Engineer: A phenylalanine shares this site with a run of aspartates on our target, the response regulator rcp1 from Fibrella. The binder is a 93-residue minibinder.

Target: MKRNGKMVILIADDDDDDRVLLRQALMSASFDGIIEFVENGEQLIQYLDACLRGEPDAPPAPALLLVDLNMPIVNGLEALKQIKSSAHYRHLPVVILTTSSAEQDIRESYNLGAASFVTKPITFSQLVETMNALQSYWLGTVRLPRQF

Starting binder: MKLSREEIEALLARIEELMREGAAAKRRFGEDGSPEDKAEIKRLKAELRAVVYALSESGVDVDRIRNVVNSSRVHVGGFNQMIARELDEYAAQ

Predicted complex (target, then binder):
């Protein structure tokens, strides 16, 4: 388990209800870290830029990104492309977490460098199981590169 | 208080209408990010929740309601998952 204070999951999802449910599911899966939210791909990139600049009020640097595809302004695929094209951010694991199960979305996400593609389950209990699997694997099992 | 068969069918049909309207509002919000389109999505979600609640309180089988919500194949900003959770709670009562 990586520990420097607490592990940070950054979630990009434009839906107020989904953000509430995702927080609840992570808490139910006993996640012991920091959960941060942004509402679109533009805010996601701004968040990472703020971490990189290192200002005194910068948000905590994320260990894992959960990114929904269907967001306004800058959608999830465009955000993924920007992150994986950046020498500063391309090391960050990006998990797509979305309602889509379309083959084209899956293929394009992996082609752009997503670490995995996960379709949001339709029940809360399954959502809790999914959150537990994601946090256990990415934050408890694998070795991650240093943040910024 | 029981709803008539006609009232139940009307509410089930209203779910389908709300999912279509939600999809359209979601597409516009995806294009413009406007507070007005976000507010419309919230309004549609609130009405959908109320319709689902009325059906559940009237004793309509939660699986029937779930099938109507899911058969649209339209995802209204994650609303499907919130309704699914509420239906699970109703079924447990």
């Amino acid at each position: 388990m990586k520990r420097n204070g607490k592990m940070v999951i950054l979630i990009a999802d434009d839906d107020d209800d989904d953000r509430v449910l995702l927080r609840q599911a992570l808490m139910s899966a006993s996640f012991d870290g920091i959960i941060e939210f942004v509402e679109n791909g533009e805010q996601l990139i701004q968040y990472l830029d703020a971490c990189l600049r290192g200002e005194p009020d910068a948000p905590p640097a994320p260990a894992l990104l959960l990114v929904d595809l269907n967001m306004p302004i800058v959608n999830g695929l465009e955000a993924l492309k920007q992150i994986k094209s950046s020498a500063h951010y391309r090391h960050l694991p990006v998990v797509i977490l979305t309602t889509s199960s379309a083959e084209q979305d899956i293929r394009e996400s992996y082609n752009l460098g997503a670490a995995s593609f996960v379709t949001k389950p339709i029940t809360f209990s399954q959502l809790v199981e999914t959150m537990n699997a994601l946090q256990s694997y990415w934050l408890g099992t694998v070795r991650l590169p240093r943040q910024f | 208080m029981k709803l008539s068969r006609e009232e139940i069918e009307a509410l089930l049909a209203r779910i389908e209408e709300l999912m279509r309207e939600g999809a359209a509002a979601k597409r516009r919000f995806g294009e413009d990010g406007s507070p007005e389109d976000k507010a419309e999505i919230k309004r549609l979600k609130a009405e959908l929740r109320a319709v689902v609640y009325a059906l559940s309180e009237s004793g309509v089988d939660v699986d029937r309601i779930r099938n109507v919500v899911n058969s649209s194949r339209v995802h209204v900003g994650g609303f499907n998952q919130m309704i699914a959770r509420e239906l699970d709670e109703y079924a447990a009562q």

Analyst: The complexes are models, so every structure and binding outcome here is computed rather than measured. Each mutant is compared with the template, the best binder so far.

Engineer: Does F29A make this binder stickier to the target?

Analyst: No, it is predicted to be less sticky. The binder's Phe29, in helix 1, rests on target Pro72. Alanine probably leaves that ring uncovered, and the mutant has no reliable pose.

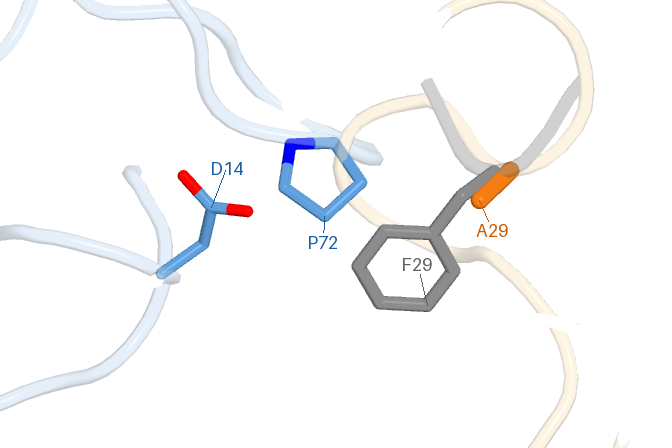
F29A beside target Asp14 and Pro72, overlaid on the earlier pose, with the old side chain gray, the new one orange and target residues blue. These views use one predicted model apiece and draw its polar contacts as dashes; some don't hold up in repeat predictions, and the text doesn't count them.

Engineer: Is the R85D mutant a stronger binder?

Analyst: No, weaker in the prediction. The binder's Arg85, in helix 4, hydrogen-bonds to target Gln24. Aspartate is shorter and brings negative charge to an acidic site, which may be why the docking becomes uncertain.

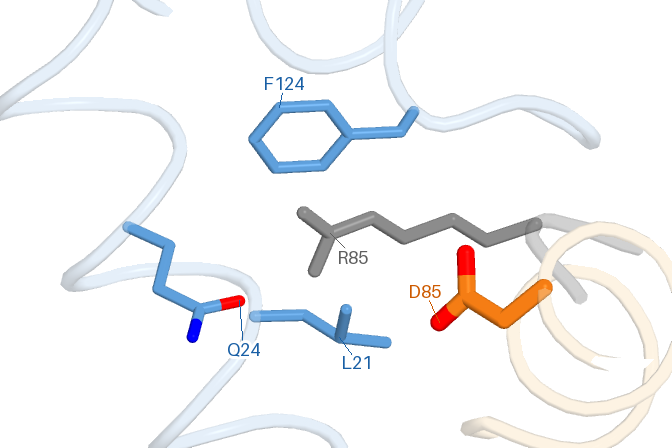
R85D with target Leu21, Gln24 and Phe124.

Engineer: Is the A84G version better than the template?

Analyst: Yes, it is predicted to bind better and becomes the template. Ala84 in binder helix 4 only grazes target Ile122, and glycine makes no lasting contact, so the contacts don't explain the gain.

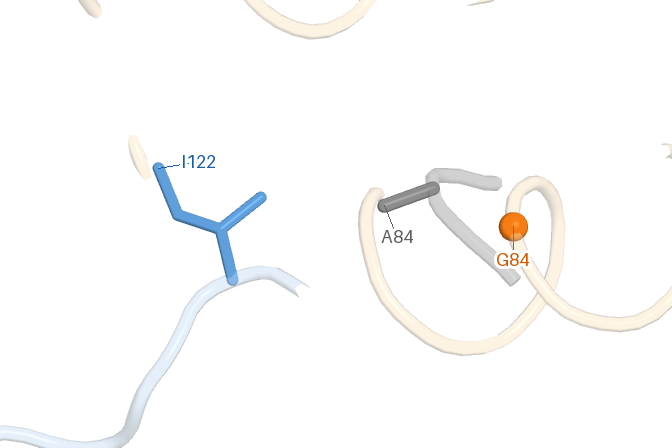
A84G with target Ile122.

Engineer: Does G22A+A25V+A50D+Q81F make it stickier?

Analyst: No, far less sticky in the model, with no dependable pose. Of these binder positions, only Gln81 in helix 4 has steady contacts, hydrogen-bonding to the target backbone from Pro121 to Phe124. Phenylalanine cannot do that, but the other edits could also disturb the fold.

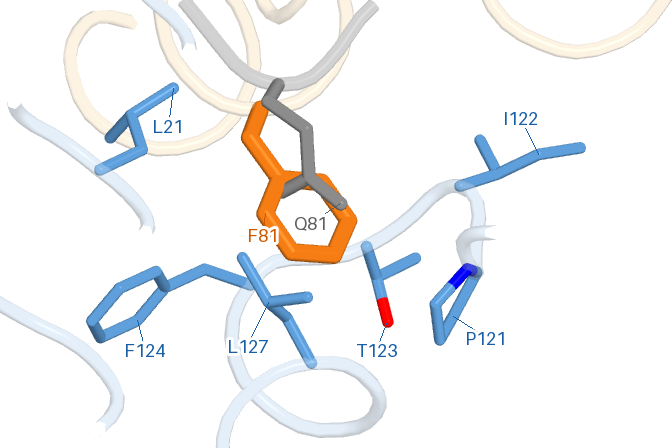
Q81F overlaid on the earlier pose, with target Leu21, Pro121 to Phe124 and Leu127.

Engineer: Is R85Y a stronger binder?

Analyst: Yes, predicted stronger, and it is the new template. Arginine bonds to target Gln24 and leans on Phe124. Tyrosine gives up the bond but lies against both Leu21 and Phe124, suggesting that this greasy patch suits an aromatic ring.

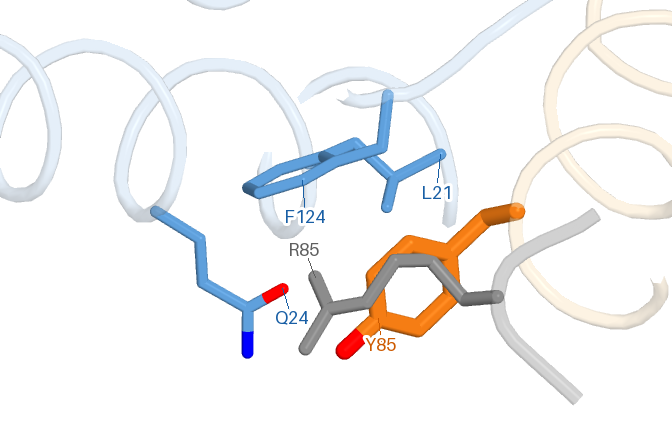
R85Y with target Leu21, Gln24 and Phe124.

Engineer: Does D88E improve on the template?

Analyst: No, it is a poorer binder in the model. Asp88 in binder helix 4 skims target Thr123 to Ser125. The longer glutamate hydrogen-bonds to the backbone of Phe124 and Ser125 and to the serine's side chain. However, binder Asn70 leaves target Ile122, which might offset that.

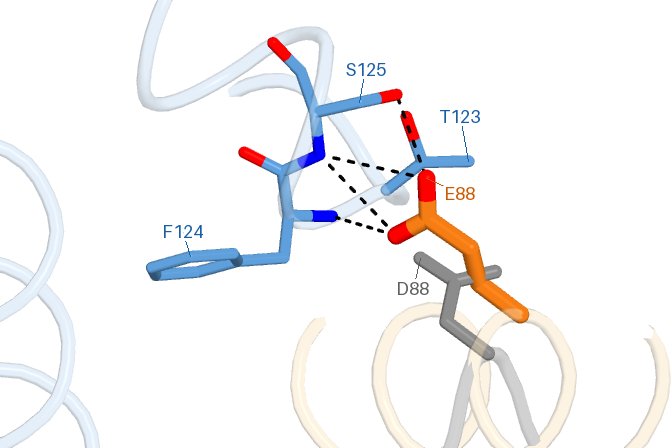
D88E with target Thr123, Phe124 and Ser125.

Engineer: Is the binder stickier with G77A?

Analyst: No, less sticky by prediction. The binder's loop residue Gly77 brushes target Asp15 and Thr99, while alanine presses on Thr99. A methyl group may cost flexibility without offering the nearby aspartate a partner.

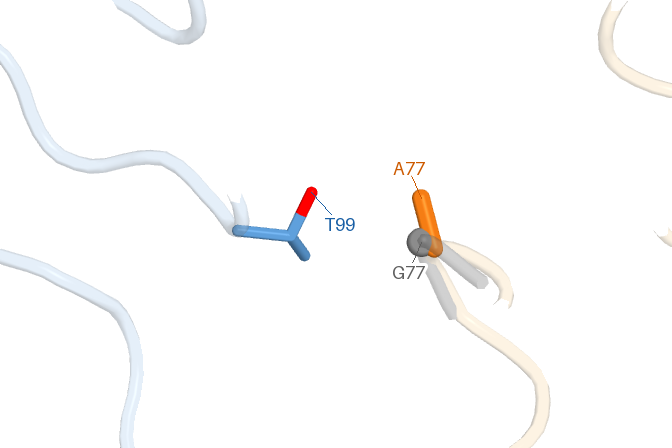
G77A with target Thr99.

Engineer: Is Q81L+D88E a stronger binder?

Analyst: Yes, predicted far stronger, and both edits enter the template. Leu81 trades glutamine's bond to the target's Pro121 backbone for packing against Leu21, Thr123 and Leu127. Glu88 bonds as before, and binder Lys42 gains a salt bridge to target Asp16. Since D88E alone does worse, leucine's nonpolar fit seems to make the difference, by itself or together with the glutamate.

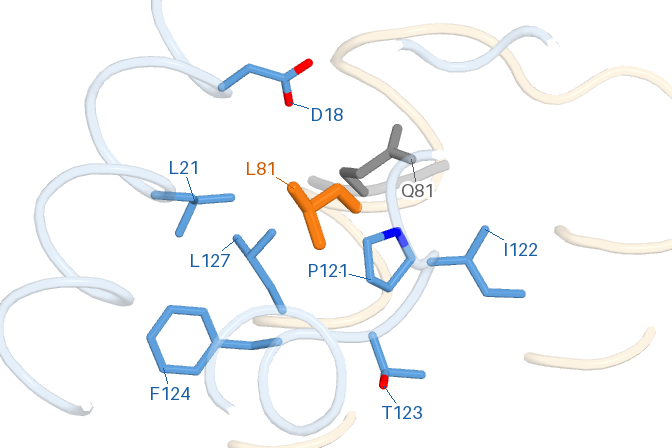
Q81L with target residues including Leu21, Pro121, Thr123 and Leu127.

Engineer: Is N80D+M82P better than the template?

Analyst: No, its predicted binding is far poorer. In binder helix 4, position 80 swaps target Ile122 for hydrogen bonds to Asn70 and Thr99, and position 82 loses its hold on Asp17. The binder shifts, breaking its Lys26 bridge to target Asp15. Proline may distort the helix, though the edits aren't separated.

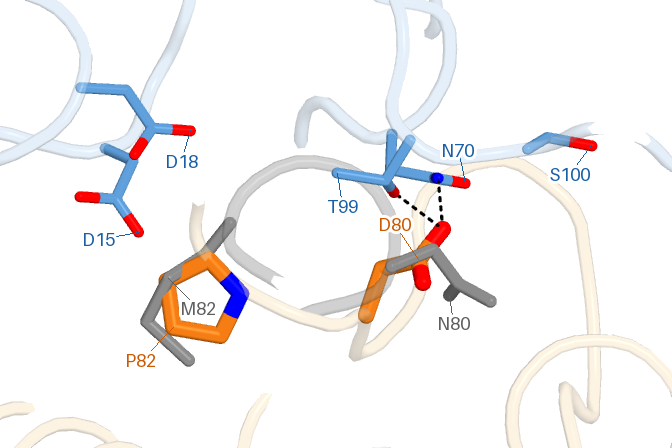
N80D+M82P with target Asp15, Asp18, Asn70 and Thr99, the old binder overlaid on the new pose.

Engineer: Does F29V+K45N+L81F+M82R make it stickier?

Analyst: No, it is predicted to be much less sticky, and its placement is unreliable. The binder gives up Lys45 in helix 2, which bridges target Asp15 and Asp17, and the ring covering Pro72. Its Leu81 and Met82 contact residues also change, so no single cause stands out.

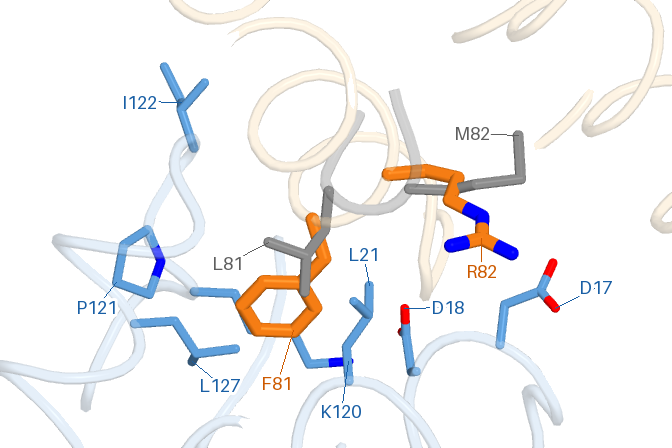
L81F+M82R with target residues including Asp17, Leu21 and Leu127.

Engineer: Is G30E+K45Q+N80D+E88Q a stronger binder?

Analyst: No, far weaker in the model, with no trustworthy pose. The binder again loses Lys45's charge and adds acids beside the target's Pro72 and Ile122, plausibly a poor match for an acidic site. Glutamine at 88 may also accept the target's backbone hydrogen bonds less well.

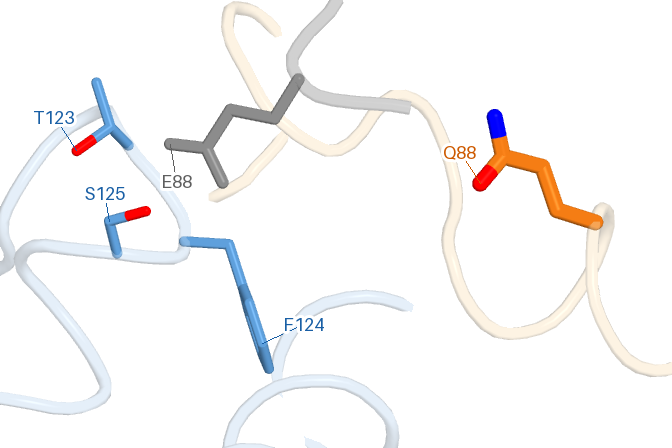
E88Q overlaid on the earlier pose, with target Thr123, Phe124 and Ser125.

Engineer: Is K42N+N70R+H75Y+G77S a better binder?

Analyst: No, it is predicted to be on par, so the template stays. Binder Ser77 adds hydrogen bonds to target Asp18 and Lys120. Meanwhile, Asn42 loses the bridge to target Asp16, Arg70 in helix 3 lets go of Ile122, and the loop's Tyr75 keeps Thr99 and Ile122 but not Lys120. Gains and losses may cancel.

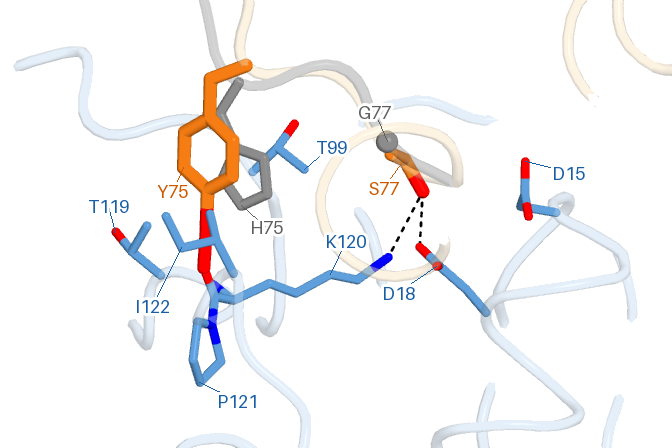
H75Y+G77S with target residues including Asp18, Thr99, Lys120 and Ile122.

Engineer: Does K26H+V76H make it stickier?

Analyst: No, the prediction is far less sticky. In binder helix 1, Lys26's salt bridge to target Asp15 gives way to a histidine hydrogen bond with Asp14. Position 76 loses its light touch on target Thr99. The pose moves, and binder Lys38 and Lys42 both leave target Asp16, so lost charge pairing is a plausible cause.

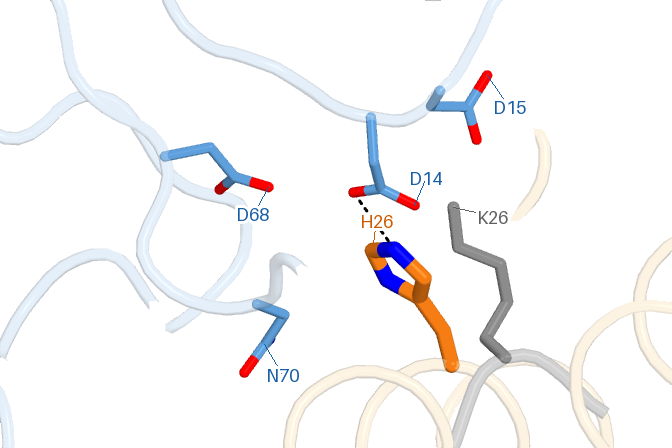
K26H with target Asp14, Asp15, Asp68 and Asn70.

Engineer: Is F29Y+G30L+N70R+G77S a stronger binder?

Analyst: Yes, stronger as modelled, and all these edits carry forward. Binder Tyr29 still covers target Pro72, while Leu30 spreads over Asn70, Met71 and Pro72, where glycine hardly reaches. Binder Ser77 offers the hydroxyl that alanine lacks, bonding to target Asp68 and Lys120. These gains may outweigh Arg70 leaving target Ile122 and the lost bridges to Asp15 and Asp16, but no edit is isolated.

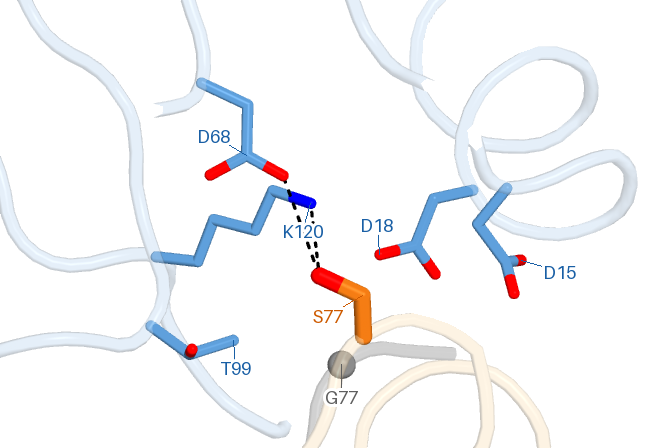
G77S with target Asp15, Asp18, Asp68, Thr99 and Lys120.

Engineer: Is G33A+D37N+R73G+E86M better than the template?

Analyst: Yes, it is predicted to bind better and takes over as template. The binder's loop residue Ala33 settles on target Pro72, which glycine only skims, and binder Lys38 regains its bridge to target Asp16. The other edited positions have no steady contact before or after. The lower net negative charge might help too.

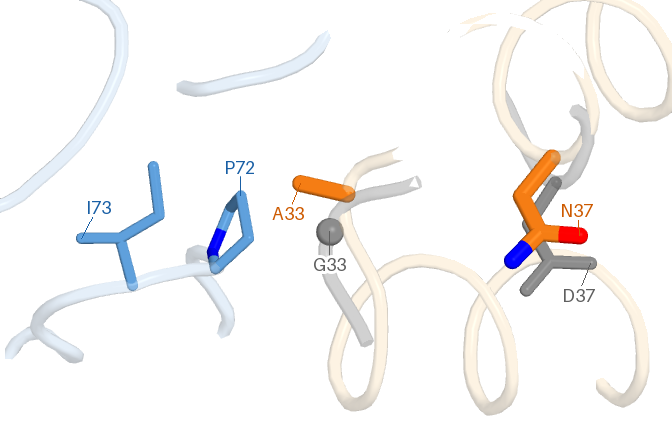
G33A+D37N with target Pro72 and Ile73.

Engineer: Does Y29F+K38L+S77D+L81M make it stickier?

Analyst: No, less sticky in the prediction. Binder Asp77 pairs with target Lys120 but sits near Asp14, Asp18 and Asp68, which probably repel it. Leu38 drops the bridge to target Asp16, and binder His75 loses target Thr99. Phe29 keeps target Pro72 covered and Met81 still packs, so charge is the likelier problem.

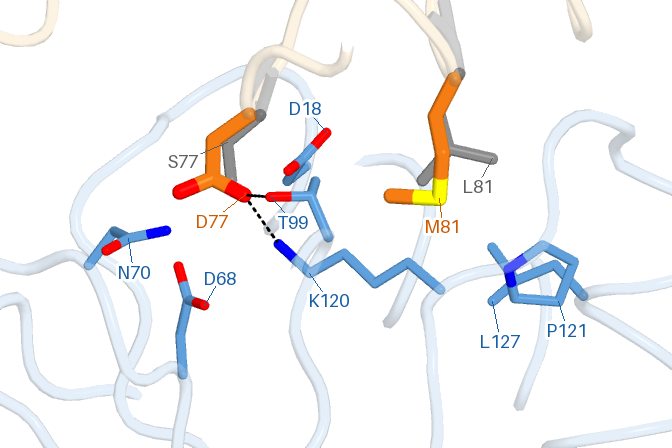
S77D+L81M with target residues including Asp18, Asp68, Lys120 and Leu127.

Engineer: Is L81P+E88A a stronger binder?

Analyst: No, it is predicted to be far weaker. Binder position 81 leaves target Ile122 and Leu127 for Thr99, and Ala88 cannot keep the hydrogen bonds to Phe124 and Ser125. Binder His75 also loses contacts with target Thr99 and Lys120. Both edits remove apparent anchors, and proline may strain helix 4.

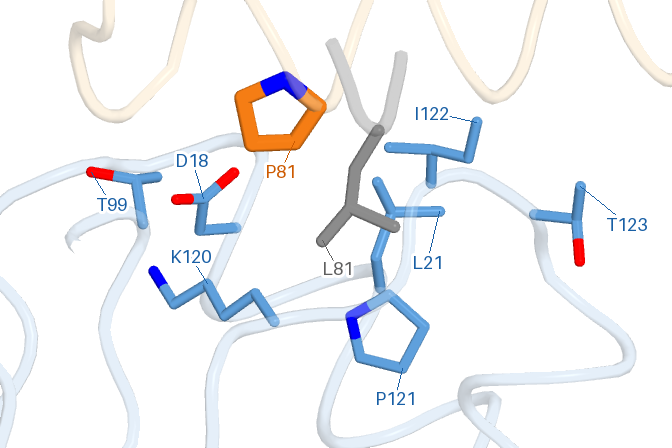
L81P with target residues including Leu21, Thr99 and Ile122.

Engineer: Is K26L+Y85L a better binder?

Analyst: No, far poorer in the model. Binder Leu26 forfeits lysine's bridge to target Asp14, while Leu85 still meets Leu21 and Phe124, with a smaller side chain. The binder's Lys38 bridge and Ser77 hydrogen bonds also disappear. Lost polar pairing may matter, though either edit could contribute.

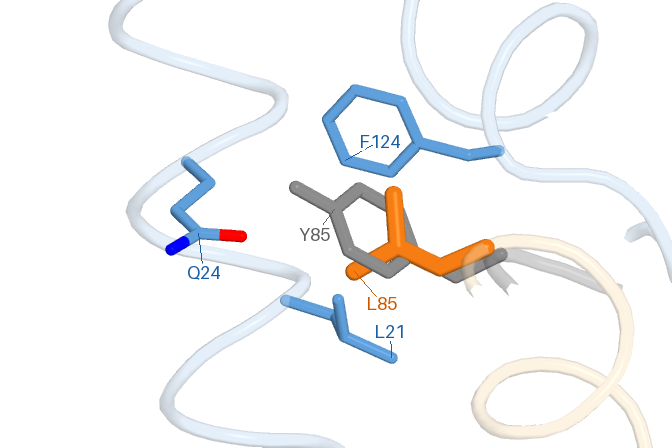
Y85L with target Leu21, Gln24 and Phe124.

Engineer: Which design comes out best overall?

Analyst: The template carrying F29Y+G30L+G33A+D37N+N70R+R73G+G77S+Q81L+A84G+R85Y+E86M+D88E. It is predicted to bind far better than the start, with a confidently modelled interface.

Final binder: MKLSREEIEALLARIEELMREGAAAKRRYLEDASPENKAEIKRLKAELRAVVYALSESGVDVDRIRNVVRSSGVHVSGFNLMIGYMLEEYAAQ

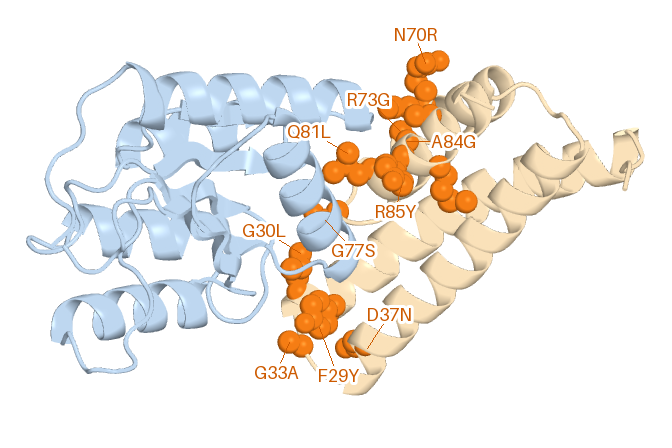
The final complex, with the target pale blue, the binder pale orange and side chains that differ from the start as orange spheres.

Engineer: What does this target want from a binder?

Analyst: The predictions favor positive charge facing the target's Asp14 to Asp17, supplied by binder Lys26, Lys38, Lys42, Lys45 and Arg49. They favor nonpolar cover for target Pro72, from a ring at binder position 29 backed by Leu30 and Ala33. Binder Leu81 and Tyr85 suit the hydrophobic patch formed by target Leu21, Ile122, Phe124 and Leu127.

Hydrogen bonds complete the interface: binder His75 to target Thr99 and Lys120, a small polar Ser77 to Asp68 and Lys120, and Glu88 to Phe124 and Ser125, an edit favored only when paired with Leu81.

The predictions argue against shrinking the ring at 29 or putting aspartate at 85. On the evidence of combined edits, they also disfavor removing Lys26 or Lys45, placing acids near the target's aspartates, and putting proline in helix 4.